The target is nitrogen regulatory protein P-II from the Terrabacteria group.

Target sequence: MKKIEAIIRPIRLEIVKAALADAGITGMTASDVRGSGRPNEERSPFFRGSEYIIYLSPKLKLEVVVRDEDVDLAIEVILENARTGEEGDGKIFVLPIAGAERIRTGETGDAVL

Starting nanobody, numbered sequentially along the chain: QVQLQESGGGLVQAGGSLRLSCAASGTDFIPRAMGWYRQAPGKERELVAGILVLGLTNYADSVKSRFTISRDNAKNTVYLQMNSLKPEDTAVYYCAAKLRLLSPEIYWGQGTQVTVSS

Structure prediction before any mutation:
């Protein structure tokens, strides 16, 4: 069991959500966040050397928990539907999950997915 | 168009080892799945081993513990380490790749001969 944390463009949420559902991945959580990536290299550095200013811009964090065998499929679905080809497309992180339990029923493990 | 170039085949004595390599080119993105199939004369092509981008592997039962698949995503290359080779491992070995897991498209290499003598 792994958690996928995808930082994507907010405008891409609906298409990514739909594509994940079509792939059979329906349990997901979205949150509005601020994020940065590589510093803007086109900004002129200060006179005495290079200095990068880090800006946090609006991003969407999408969290999905999947079985180990579904991780690569989930990543493919997110990549194909979140990608524009431009800087700022975001990143995907994969985290191990020690356990899961459904609050209503007490079901545990992959059964809650 | 995806192109796959195998190398590392040849003749080896039973109990010996070989390492196959397959480099993928002609694509902007690494294939989501890569692997090895083999075909002996008069038999159907069969899966030997597969590997996904993040390292999830699958092996045919006949090669478990003897063969190890790995990939180097920076070089867009998949490897098959074949140990404890047996005459029944004699076949043409084909590199295979899928750019997308949901696509039915499979790209194939030209094949490399592996011959294990007794």
């Amino acid at each position: 069991m792994k958690k996928i944390e995808a930082i994507i463009r907010p405008i891409r949420l609906e298409i990514v959500k739909a594509a994940l559902a079509d792939a059979g991945i329906t349990g997901m959580t979205a949150s509005d966040v601020r994020g940065s990536g590589r510093p803007n290299e086109e900004r002129s550095p200060f006179f005495r050397g290079s200095e990068y200013i880090i800006y946090l811009s609006p991003k969407l964090k999408l969290e999905v928990v999947v079985r180990d065998e579904d991780v690569d499929l989930a990543i493919e679905v997110i990549l194909e539907n979140a990608r524009t080809g431009e800087e700022g497309d975001g990143k995907i992180f994969v985290l191990p999950i020690a356990g899961a339990e459904r609050i209503r029923t007490g079901e545990t493990g992959d059964a809650v997915l | 168009q995806v192109q796959l170039q195998e190398s590392g085949g040849g003749l080896v004595q039973a109990g010996g080892s070989l390492r196959l390599s397959c480099a993928a080119s002609g694509t902007d993105f690494i294939p989501r799945a890569m692997g090895w199939y083999r075909q002996a004369p008069g038999k159907e092509r069969e899966l030997v081993a597969g590997i996904l981008v993040l390292g999830l592997t699958n092996y045919a039962d006949s090669v478990k513990s003897r063969f190890t698949i790995s990939r180097d995503n920076a070089k867009n290359t998949v490897y098959l380490q074949m140990n404890s080779l047996k005459p029944e491992d004699t076949a043409v070995y084909y590199c295979a790749a899928k750019l997308r897991l949901l696509s039915p498209e499979i790209y194939w290499g030209q094949g490399t001969q592996v011959t294990v003598s007794s």

All structures and mutation effects described here come from computation, not from experiment.

## Candidate 1

F29S/L56N/L99D/L101P is a poorer predicted binder than the starting design and has no reliable docked structure. Originally, Phe29 rests against target Arg83 and Leu56 against target Glu69, while Leu101 touches target Asp72 and Leu73 and donates a backbone hydrogen bond to Glu76. Proline cannot donate that bond, and Asp99 puts a negative charge near the same glutamate. Either could contribute, and the start remains the running best.

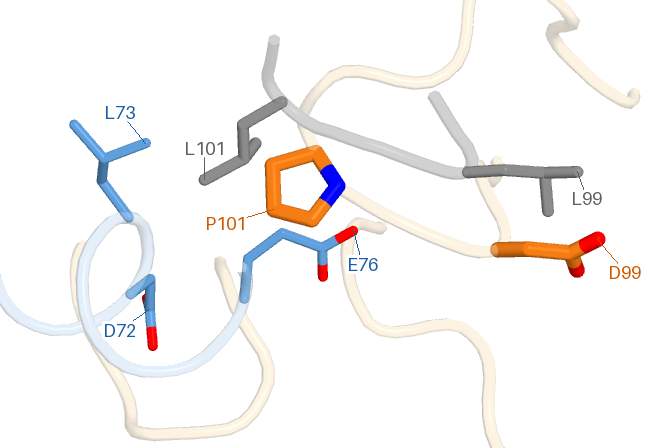
L101P and L99D beside target Asp72, Leu73 and Glu76, with old side chains gray, new ones orange and target residues blue. The close-ups each come from a single predicted structure, whose polar contacts are dashed; only those that persist from model to model count as bonds in the text.

## Candidate 2

R32L/V53P/L101N/L102A is expected to reduce affinity, and its placement on the target is uncertain. Val53 in CDR2 normally makes a backbone hydrogen bond to target Asp72, which proline would probably disrupt. In CDR3, the leucines that cover target Leu73 become polar or small. The individual effects cannot be separated.

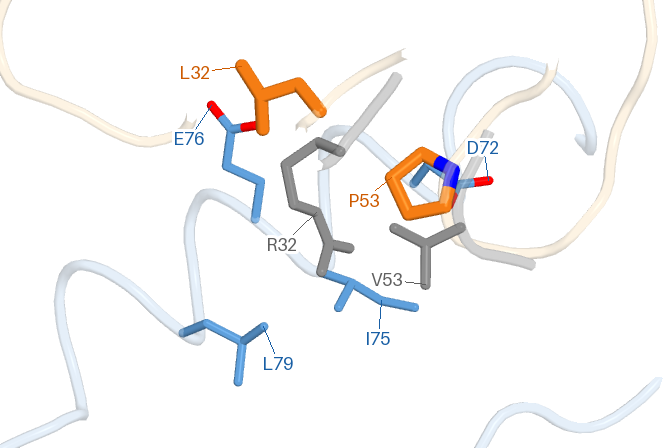
R32L and V53P, overlaid on the earlier pose, with target Asp72, Ile75, Glu76 and Leu79.

## Candidate 3

L52S/L56K is inferior by the score, with no dependable binding pose. These CDR2 leucines lie against target Asp72 and Glu69, respectively. Lysine might seem a natural partner for glutamate, but the result suggests that nonpolar contact matters at one or both positions.

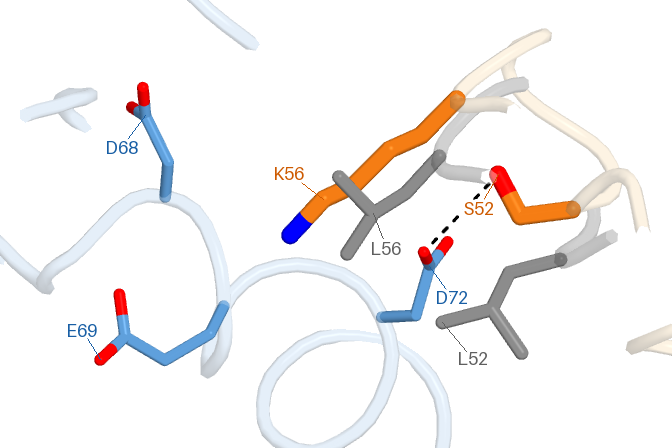
L56K and L52S near target Asp68, Glu69 and Asp72.

## Candidate 4

R32W/L52F/L99A/L101T is predicted to destabilize the complex. Arg32 and Leu99 only graze the target, whereas Leu52 and Leu101 both sit against its Asp72. Larger rings might crowd that spot, and threonine offers less nonpolar surface, but no trustworthy pose is available to check either idea.

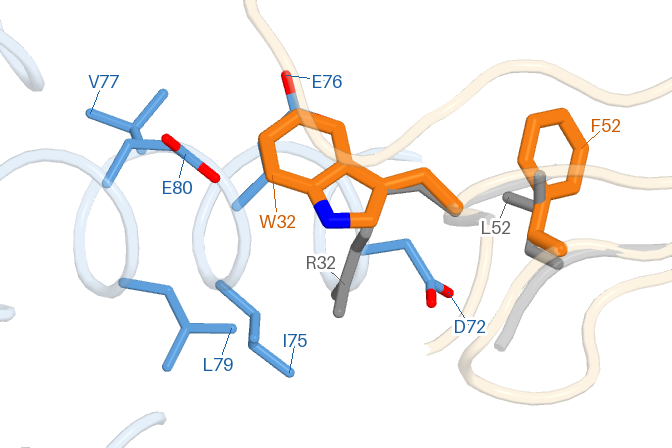
R32W and L52F, overlaid on the earlier pose, with target residues including Asp72, Ile75 and Glu76.

## Candidate 5

A33G/V53F/L54F/L101I is expected to enhance affinity and becomes the running best. Leu54 touched target Ile75, and Phe54 now spreads across Val71, Asp72, Ile75 and Val94, a largely hydrophobic patch well suited to an aromatic ring. Binder positions 53 and 54 keep their backbone hydrogen bonds to target Asp72, and binder Arg32 settles against it too.

Ile101 retains the backbone bond to target Glu76, while position 33 makes no lasting contact before or after. Phe54 is a plausible source of the gain, although this candidate alone cannot establish that.

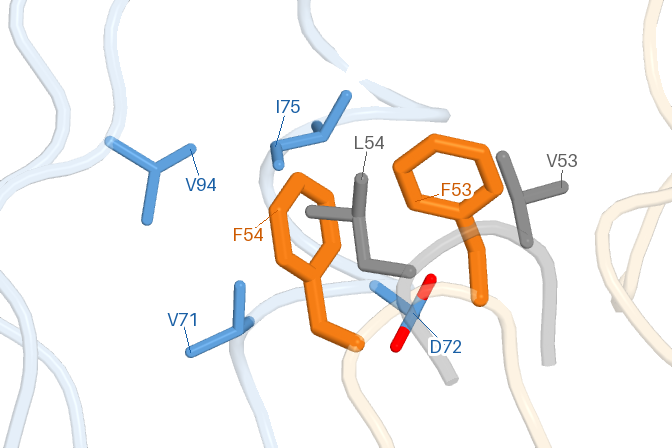
L54F and V53F with target Val71, Asp72, Ile75 and Val94.

## Candidate 6

L56F is superior by the score and is carried forward. Leucine reached target Glu69, and phenylalanine reaches Asp68 as well. The broader ring probably covers more of the carbon portions of these acidic residues. The design advances even though binder Phe29 loses its contact with target Arg83.

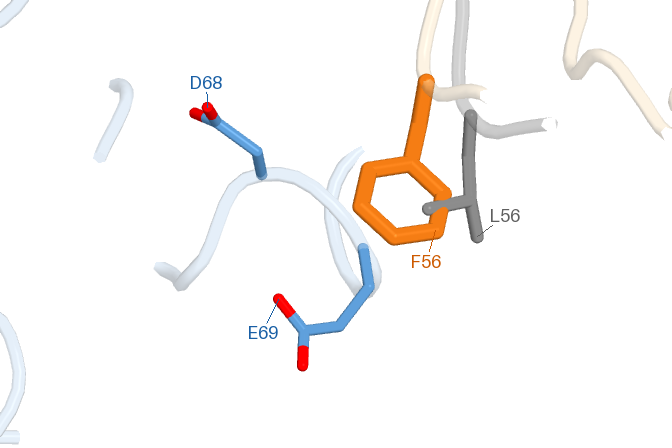
L56F beside target Asp68 and Glu69.

## Candidate 7

P31I/N58T yields a better predicted binder and the new running best. Neither position 31 in CDR1 nor position 58 in CDR2 touches the target consistently, before or after, so contacts do not explain the gain. An indirect effect on loop shape is possible.

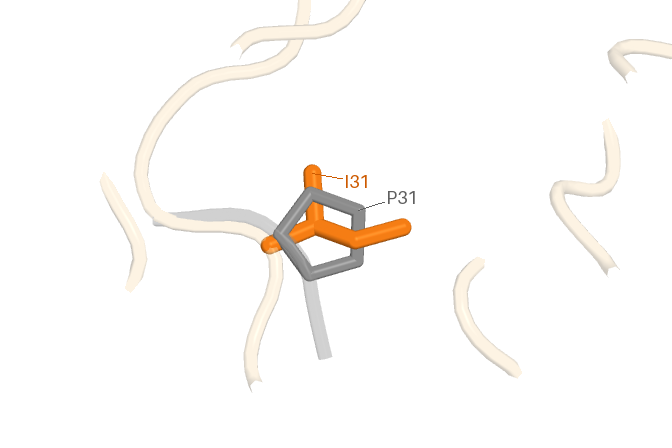
P31I, with no target residue close enough to be drawn.

## Candidate 8

R32K/L52R/F54V/L102M is expected to hurt substantially, and no convincing pose emerges. In the running best, Arg32 forms a salt bridge with target Asp72, Leu52 leans on that aspartate, Phe54 covers the hydrophobic patch, and Leu102 meets target Leu73. Valine is probably too short to replace the ring, but any of these mutations could share responsibility.

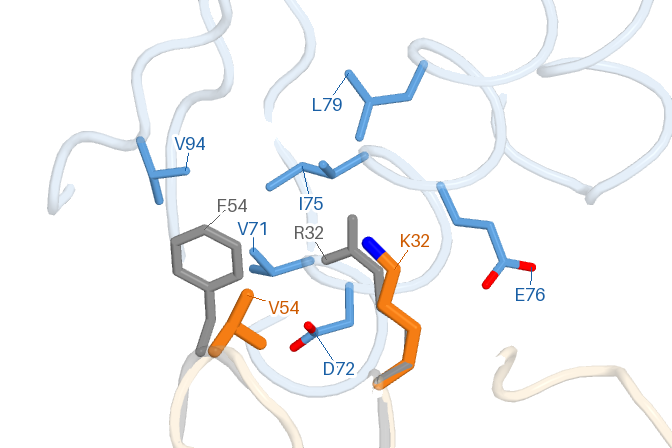
F54V and R32K, overlaid on the earlier pose, with target residues including Val71, Asp72, Ile75 and Val94.

## Candidate 9

On its own, L52R is inferior by the score. Arginine preserves leucine's contact with target Asp72 and adds a hydrogen bond to the backbone of target Glu69, while binder Ile101 gains contact with target Glu76. These additions do not explain the decline. The cost of confining a long, charged side chain may outweigh them, so Leu52 stays.

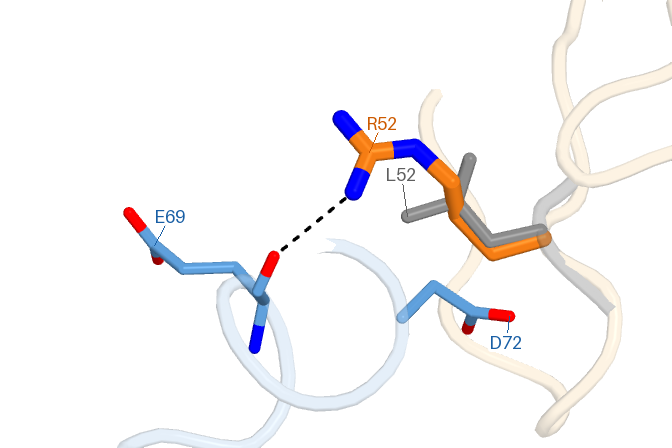
L52R with target Glu69 and Asp72.

## Candidate 10

F54L/I101L, which restores two starting residues, is predicted to destabilize the complex markedly. Leu101 makes the same contacts as Ile101. Leu54 keeps its backbone bond to target Asp72 but no longer reaches Val71, Ile75 or Val94, and binder Arg32 stops resting against the aspartate. The visible losses point toward position 54.

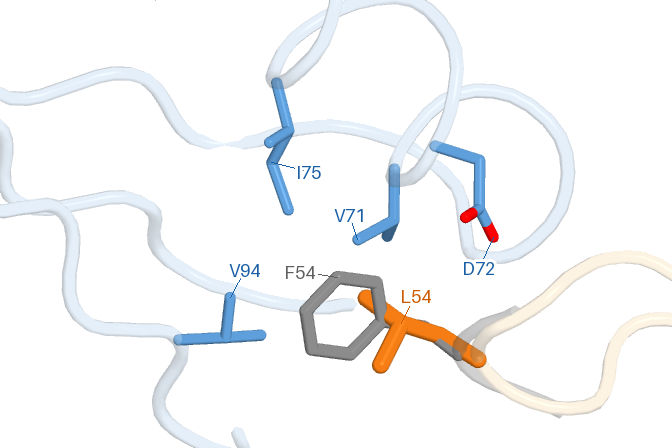
F54L with target Val71, Asp72, Ile75 and Val94.

## Candidate 11

With R32I, predicted affinity drops sharply. Isoleucine cannot replace arginine's salt bridge and only brushes target Asp72 and Glu76. A new contact between binder Arg100 and target Glu80 does not compensate. This CDR1 position appears to need a side chain that can reach the aspartate and pair with its charge.

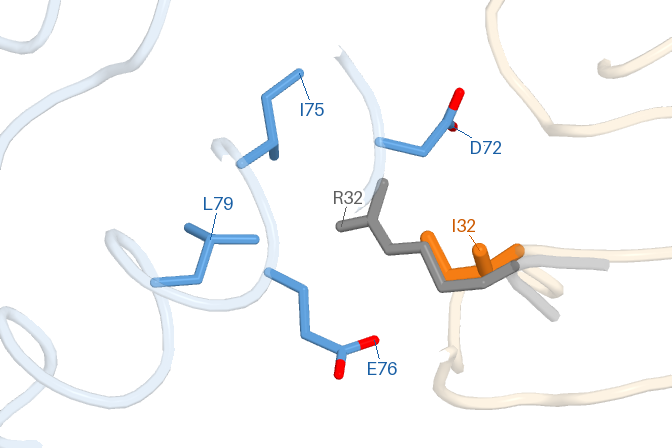
R32I near target Asp72, Ile75, Glu76 and Leu79.

## Candidate 12

R32K/L52Y is a much poorer predicted binder. Tyr52 stays against target Asp72, as leucine did, but Lys32 loses the salt bridge and merely skims the target helix. Positive charge alone may be insufficient without arginine's reach and flat guanidinium group. Alternatively, the bulkier tyrosine may interfere with the pairing.

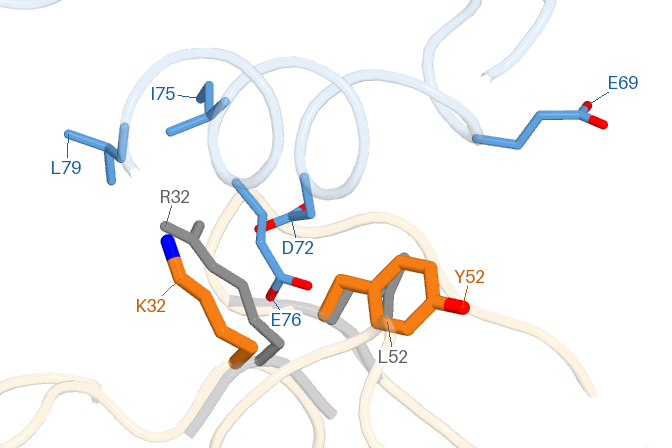
R32K and L52Y with target residues including Glu69, Asp72 and Glu76.

## Candidate 13

R100N is expected to hurt. Asparagine maintains this CDR3 position's contact with target Glu76, but it is short and neutral, and arginine's salt bridge to target Glu80 disappears. That loss probably explains the penalty, which is smaller than the one for R32I.

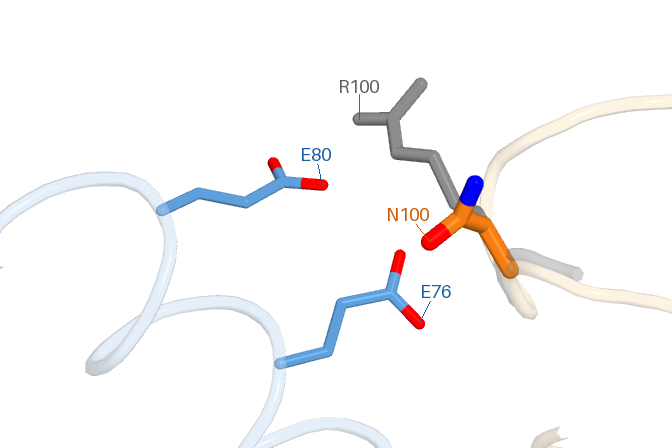
R100N beside target Glu76 and Glu80.

## Candidate 14

F54L alone is far inferior by the score. Once again, leucine holds on to target Asp72 but gives up Val71, Ile75 and Val94, and binder Arg32 loses its close fit against the aspartate. This mutation is therefore enough to cause a large decline without I101L. The ring seems both to cover the patch and to help seat Arg32.

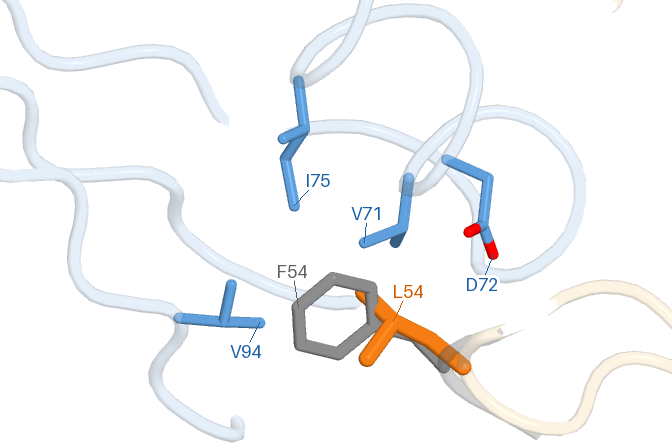
F54L shown against target Val71, Asp72, Ile75 and Val94.

## Candidate 15

R32T/F53L/F56K/L102F is expected to reduce affinity greatly, and its binding mode is unresolved. It removes the arginine that pairs with target Asp72 and the ring over target Asp68 and Glu69. It also alters side chains at positions whose backbones bond to target Asp72 and Glu76. Losing Arg32 may be sufficient, leaving the other mutations hard to judge.

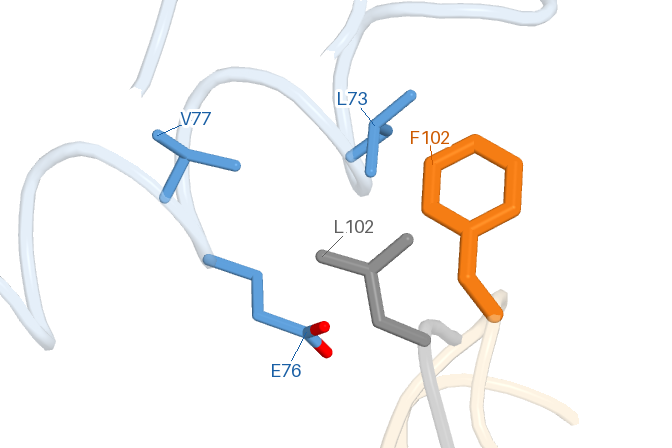
L102F, overlaid on the earlier pose, with target Leu73, Glu76 and Val77.

## Candidate 16

R32S/F56R is predicted to destabilize the complex severely, leaving no reliable pose. Serine cannot form the salt bridge to target Asp72. Arginine at position 56 could in principle pair with target Asp68 or Glu69, but any such benefit fails to offset the loss of Arg32 and Phe56 together.

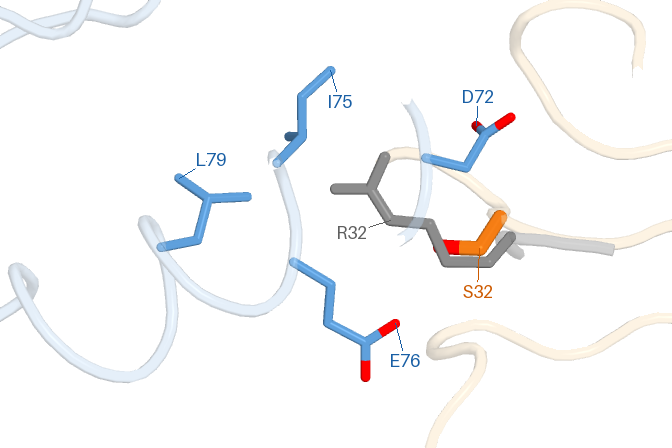
R32S near target Asp72, Ile75, Glu76 and Leu79.

## Candidate 17

L102Y gives a poorer predicted binder. Like leucine, tyrosine contacts target Leu73 and makes a backbone hydrogen bond to Glu76, so the contacts offer no clear explanation. A smaller aliphatic side chain may simply fit this CDR3 position better.

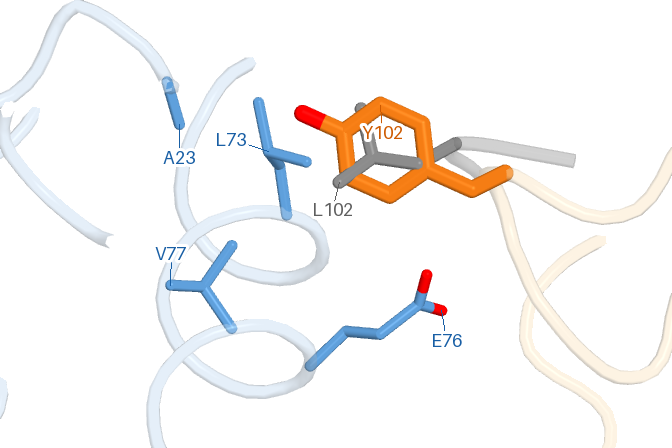
L102Y with target Ala23, Leu73, Glu76 and Val77.

## Candidate 18

F53R/F56R/L99F/I101R is strongly inferior by the score and cannot be placed on the target with confidence. The arginines complement the acidic surface in charge, but they displace Phe53 beside target Asp72, Phe56 over Asp68 and Glu69, and Ile101 against Asp72 and Leu73. Position 99 had only a faint contact. Added charge seems a poor substitute for these nonpolar side chains, although their effects are not isolated.

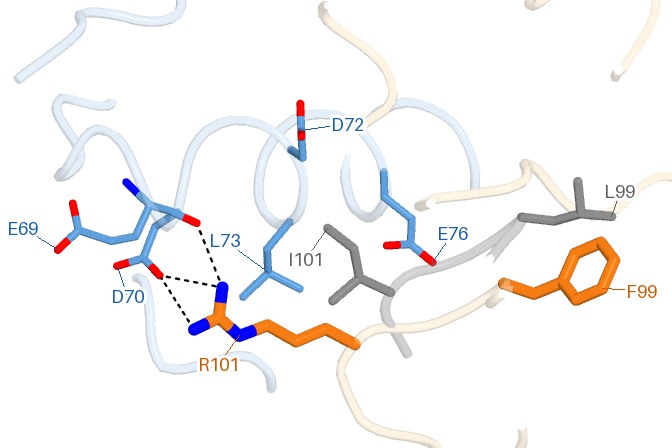
I101R and L99F with target residues including Asp72, Leu73 and Glu76.

## Candidate 19

F54M/F56W is expected to reduce affinity. Methionine reaches the same target patch as Phe54, and tryptophan still covers target Asp68 and Glu69, but binder Arg32 loses its close contact with target Asp72. Leucine at position 54 had that effect too, suggesting that phenylalanine's shape matters as well as its reach. A contribution from Trp56 cannot be excluded.

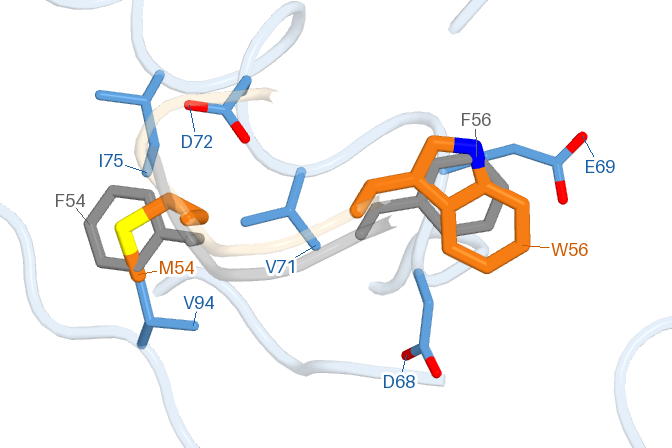
F54M and F56W with target Asp68, Glu69, Val71, Asp72, Ile75 and Val94.

## The resulting design

The overall best is candidate 7, which carries P31I/A33G/V53F/L54F/L56F/N58T/L101I. It is a far better predicted binder than the start, and its modelled interface is moderately confident.

Final sequence: QVQLQESGGGLVQAGGSLRLSCAASGTDFIIRGMGWYRQAPGKERELVAGILFFGFTTYADSVKSRFTISRDNAKNTVYLQMNSLKPEDTAVYYCAAKLRILSPEIYWGQGTQVTVSS

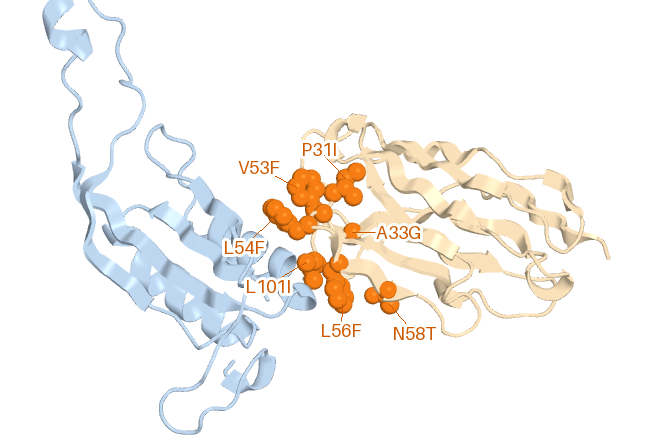
The whole final complex, with the target pale blue, the binder pale orange and side chains that differ from the start as orange spheres.

## What this target wants

The predictions favor a binder that follows the target's acidic helical surface from Asp68 to Glu80, centered on Asp72. Arginine is preferred at binder position 32, pairing with target Asp72, and at position 100, pairing with Glu80. The backbones of binder residues 53 and 54 should remain free to hydrogen-bond with target Asp72, and those of 101 and 102 with Glu76.

Around these polar anchors, the predictions favor nonpolar side chains. Phe54 covers target Val71, Ile75 and Val94, and Phe56 lies over Asp68 and Glu69. Leu52 suits the spot beside target Asp72, and Ile101 and Leu102 provide aliphatic contact with target Leu73. The individual value of Ile31, Gly33, Phe53, Thr58 and Ile101 remains unresolved, since each arrived with other mutations.

The predictions argue against replacing either salt-bridging arginine, shrinking Phe54 to leucine, putting tyrosine at position 102, or placing proline where the backbone donates a hydrogen bond. Although the site is acidic, every candidate that exchanges a nonpolar interface residue for lysine or arginine is a poorer predicted binder.